User: What surface does this nanobody cover on its target, a putative nucleotidyltransferase from Desulfosporosinus?

Target: MHTPTTINIIVALLANKAKEIASDKLVKVILYGSYARGDYEEWSDIDVMVLVNGDDQTTKLFEQELWKYCNDLELNYDVVLSVIVKDYNHFQNWKNVLPFYANVQNEGVVVNA

Starting nanobody: QVQLQESGGGLVQAGGSLKLSCTASGLTDNTRRLGWFRQIARKKREFVASINVLTGSINYLDSVKGRFIISRDDAKNTLYLQMNSLKPEDTAVYYCAAKDRGYGGSSRDDFDYWGQGTQVTVSS

Modelled complex:
């Protein structure tokens, strides 16, 4: 079982890497899911949404690059990271309509706001 | 497509043992966890055990720790659950499950792929 302090370190490392990859296009990093709610289990993923300014092609490129780093974090910390990259404007437009985005909005904790 | 098929369930006396098998096909480089859940009638599915495909790290439900052993044969794409010292409260439908990374379709920690289940009944 990983402590909340360890999870915060992992998420901070991930957010720093997201900034390296996306630079000025990075808008937000949001921790969501069971670790954000506080009801996580030993087998729970760390769920992170990375919001950037970018079209579908750009978000996929950032996501693929970020996943390479996630492999290293998963090995080093024995965790599973579920990381997705989305366009910020798309998220803002759909956050009250799509159940998944609404959940991220309502339960999510902003990292490096 | 990921497909999971359980076998090895049955009727057993309290204190006895069973070994469950799960054959998996279609697993990808995105697969991160393989595990077992169980569902007791009229209750939510309950986590039993999992293995991190990348690190080999194992987690167990506290009430089965020391009695159940999860293992994996990568060459056969088969996940096992050795269940020892079985108790009547272990009676359930047992499900094999797999979880991928990075697909973001759910706000929950649910596994993505599920088998059909195999019944285990422990008589007193």
């Amino acid at each position: 079982m990983h402590t909340p302090t360890t999870i915060n370190i992992i998420v901070a490392l991930l957010a720093n890497k997201a900034k390296e990859i996306a630079s000025d296009k990075l808008v937000k990093v949001i921790l969501y899911g069971s670790y954000a709610r506080g009801d996580y289990e030993e087998w729970s993923d760390i769920d992170v949404m990375v919001l950037v300014n970018g079209d579908d092609q750009t978000t996929k490129l950032f996501e693929q690059e970020l996943w390479k780093y996630c492999n290293d974090l998963e090995l080093n910390y024995d965790v599973v990271l579920s990381v997705i990259v989305k366009d910020y404007n798309h998220f803002q437009n759909w956050k009250n309509v799509l159940p998944f985005y609404a959940n991220v909005q309502n339960e999510g904790v902003v990292v490096n706001a | 497509q990921v497909q999971l098929q359980e076998s090895g369930g049955g009727l057993v006396q309290a204190g006895g043992s069973l070994k469950l098998s799960c054959t998996a096909s279609g697993l990808t480089d995105n697969t991160r966890r393989l595990g077992w859940f169980r569902q007791i009638a009229r209750k939510k599915r309950e986590f039993v055990a999992s293995i991190n495909v990348l690190t080999g790290s194992i987690n167990y439900l506290d009430s089965v720790k020391g009695r159940f052993i999860i293992s994996r044969d990568d060459a056969k794409n088969t996940l096992y659950l050795q269940m020892n010292s079985l108790k009547p409260e272990d009676t359930a439908v047992y499900y094999c499950a797999a979880k991928d990374r990075g697909y973001g379709g759910s706000s929950r920690d649910d596994f993505d792929y599920w088998g059909q289940g195999t019944q285990v009944t422990v008589s007193s």

Expert: It covers an acidic loop around target W43 and D45, a strand carrying V80, and a helix bearing W67, N71 and E74, followed by D78. Nanobody CDR1 reaches W43 and the helix, CDR2 sits by L75 and D78, and CDR3 spans the loop and helix. Numbering is sequential along each chain, not by an antibody scheme. All structures and binding effects here are computed, not measured.

User: What does N59H do in the nanobody's CDR2?

Expert: Predicted binding is about the same. Histidine rests against target E42 just as asparagine does, so the starting design remains the incumbent, the best so far.

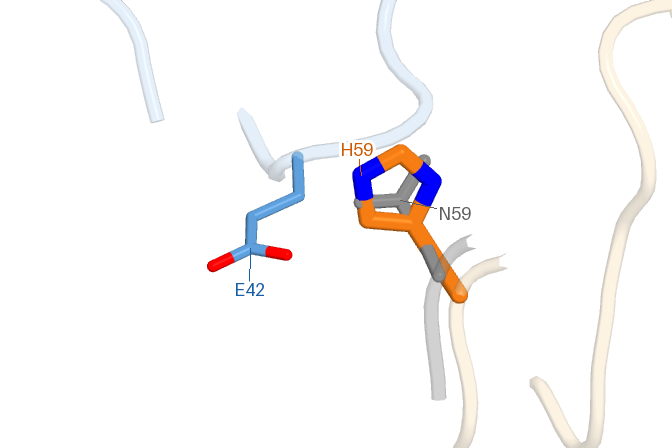
N59H beside target E42, with the old side chain gray, the new one orange and target residues blue. Each close-up shows one of several predicted models, with close polar atoms joined by dashes; a bond that most other predictions lack is treated as absent in the text.

User: And S107G, in CDR3?

Expert: The modelled interaction hardly changes, and the substitution is not kept. Serine only grazes the target around Y32 and R37, and glycine makes no lasting contact, so there seems little to lose.

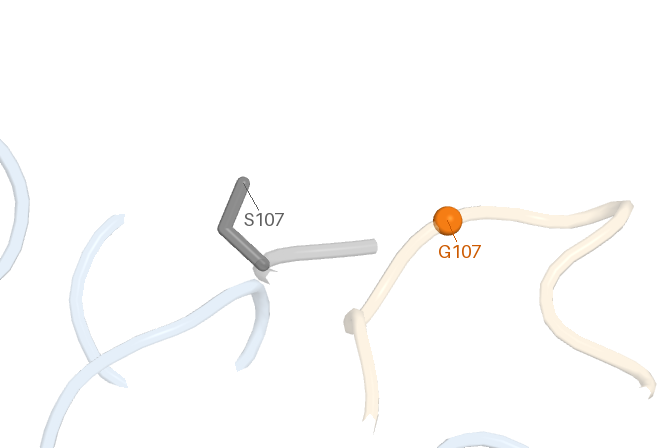
S107G, with the old binder laid onto the new pose and no target residue near enough to draw.

User: What about G104P in the same loop?

Expert: It is expected to leave affinity roughly unchanged. Proline's ring settles against target I84 and F100, which glycine only brushes, but this mutant does not displace the incumbent.

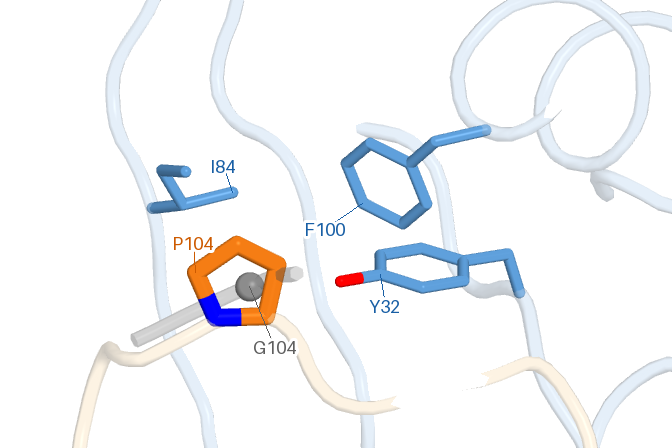
G104P with target Y32, I84 and F100.

User: How does T55I in CDR2 fare?

Expert: This mutant is far less likely to bind, by the model, and is dropped. Threonine lies against target L75 and D78 and hydrogen-bonds to D78. Isoleucine has no hydroxyl for that bond, a plausible cause, though the mutant's placement is too uncertain to read its contacts.

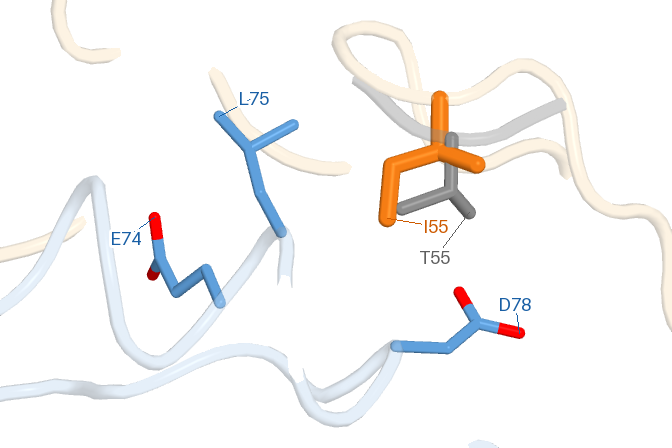
T55I with target E74, L75 and D78.

User: What if S50R and N59G come together in CDR2?

Expert: The pair is expected to hurt, so the incumbent stands. S50 skims target W43 and N59 leans on target E42, but the mutant has no reliable pose. Arginine may crowd the site, or glycine may loosen it; the effects cannot be separated.

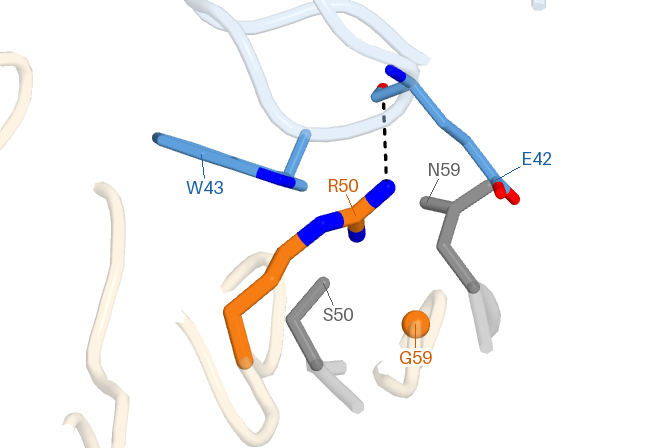
S50R and N59G with target E42 and W43.

User: What about G102N, G104P and F111W, all in CDR3?

Expert: Predicted binding is stronger, and this becomes the incumbent. Where glycine made only glancing contact, N102 hydrogen-bonds to target D45 and D47, and through its backbone to D45 and S82. An amide suits these acids because it donates hydrogen bonds without adding negative charge. P104 rests on target I84, and the larger W111 packs against target W43, which phenylalanine hardly reached. G104P alone was neutral, but no single substitution can claim the gain.

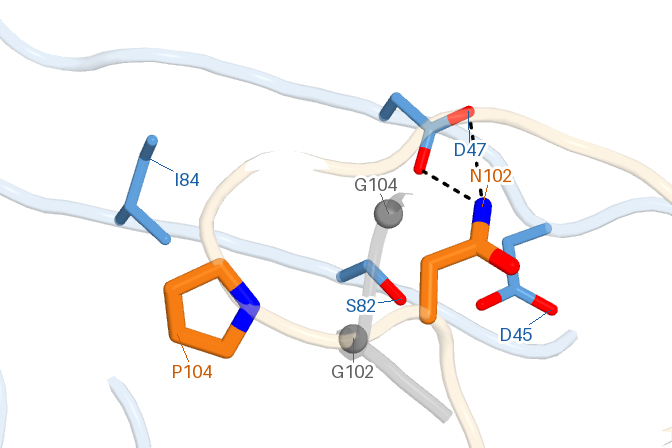
G102N and G104P with target D45, D47, S82 and I84, the old binder laid onto the new pose.

User: From there, what do P104F, G105A and D109R do in CDR3?

Expert: The modelled interaction gets much weaker, and they are discarded. Phenylalanine only grazes target I84, and alanine loses glycine's faint contact with target F100. Arginine gives up D109's hydrogen bonds to target S34, W43 and S44 and sits near target R37. Repulsion between those arginines may contribute.

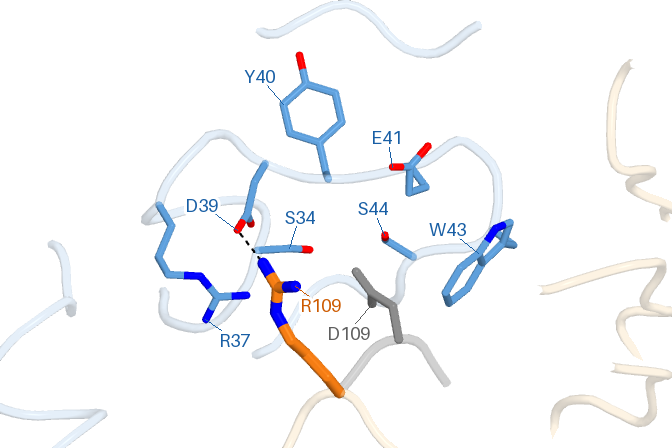
D109R with target S34, R37, W43, S44 and neighbouring residues.

User: And N102G with S107G?

Expert: Together they are expected to reduce affinity, so neither is kept. G107 trades serine's packing on target Y32 for a backbone hydrogen bond to target R37. G102 keeps the backbone bond to target S82 but loses those to D45 and D47. Since S107G was neutral earlier, losing the amide is the likelier cause.

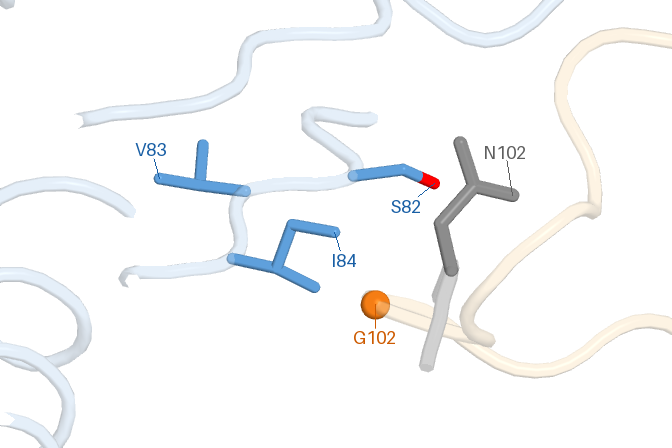
N102G with target S82, V83 and I84, the old binder laid onto the new pose.

User: How about N59S in CDR2 with S106D in CDR3?

Expert: Predicted binding stays about level, leaving the incumbent in place. The shorter S59 only brushes target E42, while position 106 has only marginal contact near target F100 before and after.

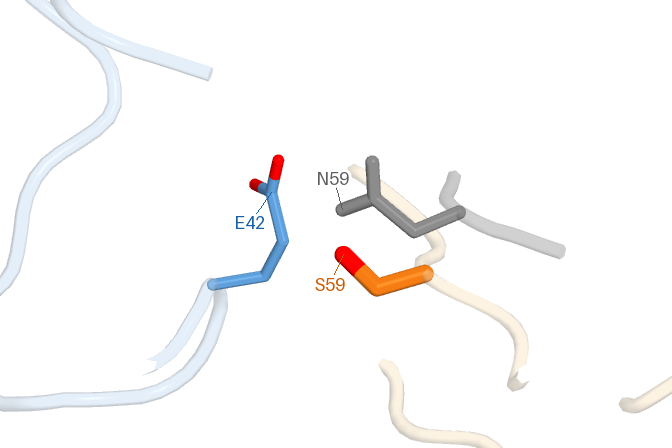
N59S with target E42.

User: What does T55L do?

Expert: It is expected to hurt badly and is dropped. Leucine still lies against target L75 and D78, but the hydrogen bond to D78 is gone, and nanobody L54 leaves target E74. Taken with T55I, this suggests that hydrophobic bulk cannot replace threonine's small, hydroxyl-bearing side chain.

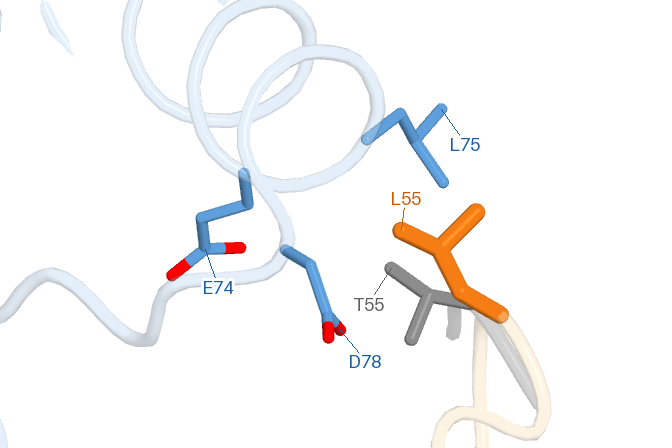
T55L with target E74, L75 and D78.

User: And L54R in CDR2 with S107G?

Expert: This mutant is more likely to bind, by the model, and takes over as incumbent. Leucine merely rested against target E74; arginine forms a salt bridge with it and packs on target L75. Nanobody R101 also gains a bridge to E74, while nanobody R32 loses its own. G107 again swaps packing on target Y32 for a backbone bond to target R37. Charge pairing is a plausible explanation, though L54R is not seen alone.

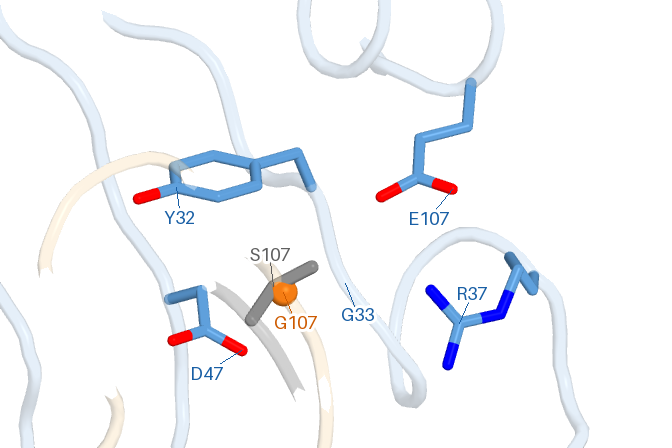
S107G with target Y32, G33, R37, D47 and E107.

User: What about D110T in CDR3?

Expert: It is expected to enhance affinity and is carried forward. Neither residue holds a contact with the target, so direct contacts do not explain this. Nearby, nanobody D109 gains a hydrogen bond to the backbone of target D45, despite nearing its like charge. Removing an acid may suit this acidic surface, or may shift the loop.

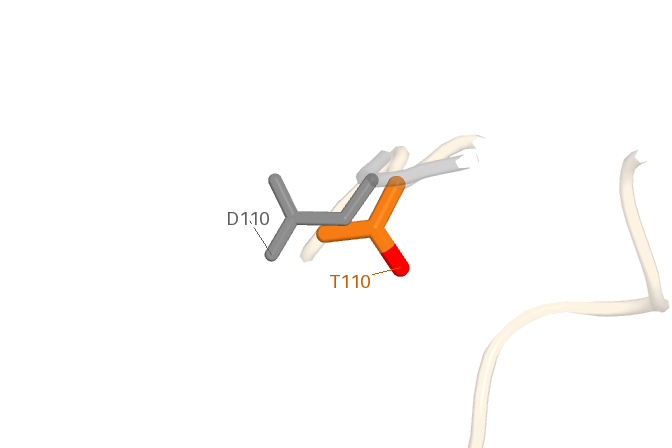
D110T, with no target residue near enough to draw.

User: How do G105I, D109Y and W111Y fare in CDR3?

Expert: Predicted binding is far weaker, and the incumbent holds. In it, G105's backbone hydrogen-bonds to target Y32 and N103, D109 bonds to target S34, S44 and D45, and W111 packs on target W43. The mutant cannot be placed with confidence, so what replaces these contacts, and which substitution matters most, is unclear.

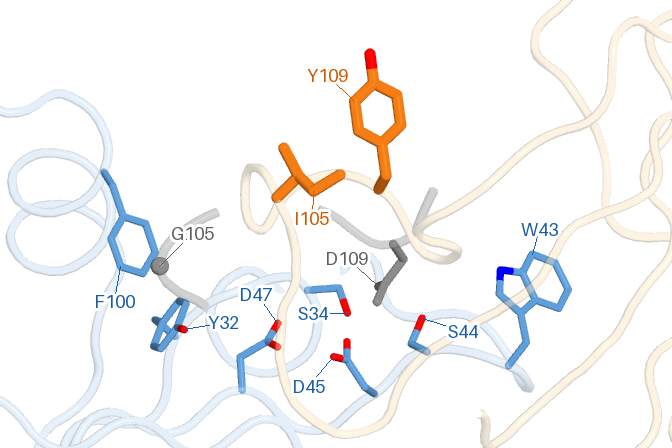
D109Y and G105I with target Y32, S34, W43, S44, D45, D47 and F100.

User: And Y103T, P104Y and G105A, along the same loop?

Expert: They are expected to reduce affinity sharply and are not kept. Threonine loses tyrosine's packing on target F100, and Y104 only skims target I84. Alanine reaches F100 but lacks glycine's backbone bonds to target Y32 and N103. Nanobody R101 also loses its hold on target E74 and L81, suggesting a wider loop rearrangement.

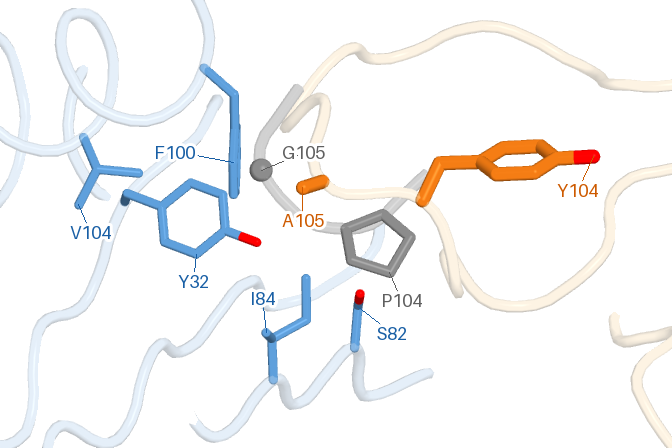
P104Y and G105A with target Y32, S82, I84, F100 and V104.

User: What happens with N102G and G105L?

Expert: The modelled interaction becomes much weaker, so both are set aside. Position 102 again loses target D45 and D47, keeping only its backbone bond to S82. Leucine grazes target F100 and forfeits the bonds to target Y32 and N103. Glycine may allow a backbone shape or close approach that side chains obstruct.

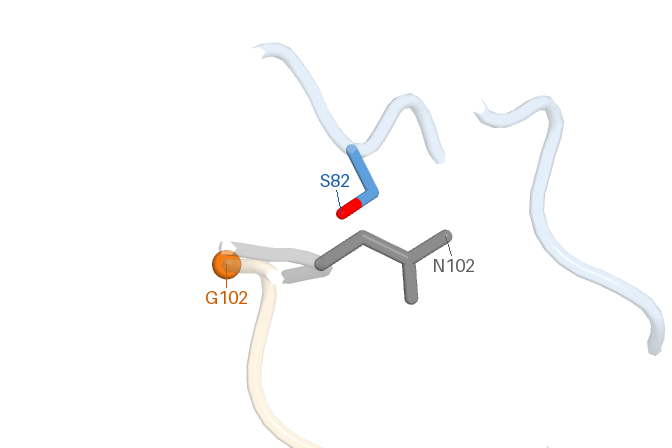
N102G with target S82, the old binder laid onto the new pose.

User: And G105Q with G107I?

Expert: This mutant is less likely to bind, by the model, and the incumbent stays. Isoleucine keeps the backbone bond to target R37 and adds packing on target Y32, F100 and N103. However, glutamine loses G105's backbone bonds, and nanobody Y103 and S106 both leave target F100. The added packing apparently does not make up for these losses.

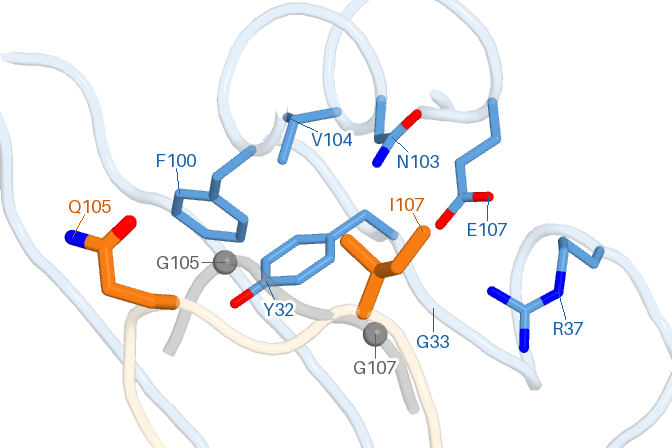
G107I and G105Q with target Y32, R37, F100, N103 and neighbouring residues.

User: What about Y103R and S106T in CDR3?

Expert: Predicted binding is weaker, and they are dropped. Arginine loses tyrosine's packing on target F100 and only brushes target S82. Threonine gives up serine's contact with F100 and its backbone bond to target N103. Either loss could loosen this stretch.

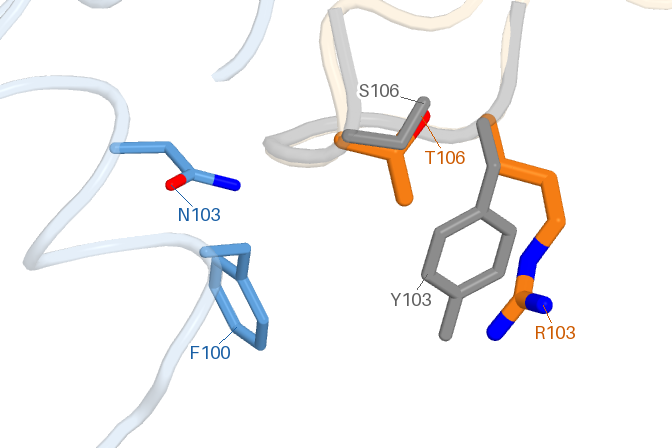
S106T and Y103R with target F100 and N103.

User: Which design comes out best overall, and what does this target want?

Expert: The best carries L54R, G102N, G104P, S107G, D110T and F111W. It has a confidently modelled interface and is far more likely to bind than the start, by the model.

Final nanobody: QVQLQESGGGLVQAGGSLKLSCTASGLTDNTRRLGWFRQIARKKREFVASINVRTGSINYLDSVKGRFIISRDDAKNTLYLQMNSLKPEDTAVYYCAAKDRNYPGSGRDTWDYWGQGTQVTVSS

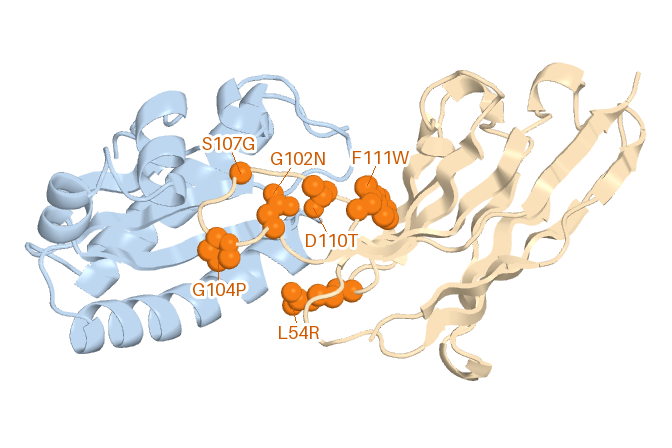
The final complex, with the target pale blue, the binder pale orange and side chains that differ from the start as orange spheres.

The predictions favor meeting the target's acids with hydrogen-bond donors and positive charge. Nanobody N52, T55 and S57 bond to target D78; nanobody R54 and R101 pair with target E74; and nanobody K99 and N102 engage target D45, with N102 also reaching D47. They favor rings on the hydrophobic spots: nanobody F47 and W111 on target W43, P104 on target I84, and Y103 on target F100.

In CDR3, the favored design also has small residues at 105 to 107, whose backbones bond to target Y32, N103 and R37, aspartate at 109 for target S34 and S44, and neutral threonine at 110. Position 59 tolerates histidine or serine.

Above all, the predictions argue against isoleucine or leucine at nanobody position 55. They also disfavor removing N102, replacing G105, Y103 or D109, and putting an aromatic at 104, although those changes appear only in combinations.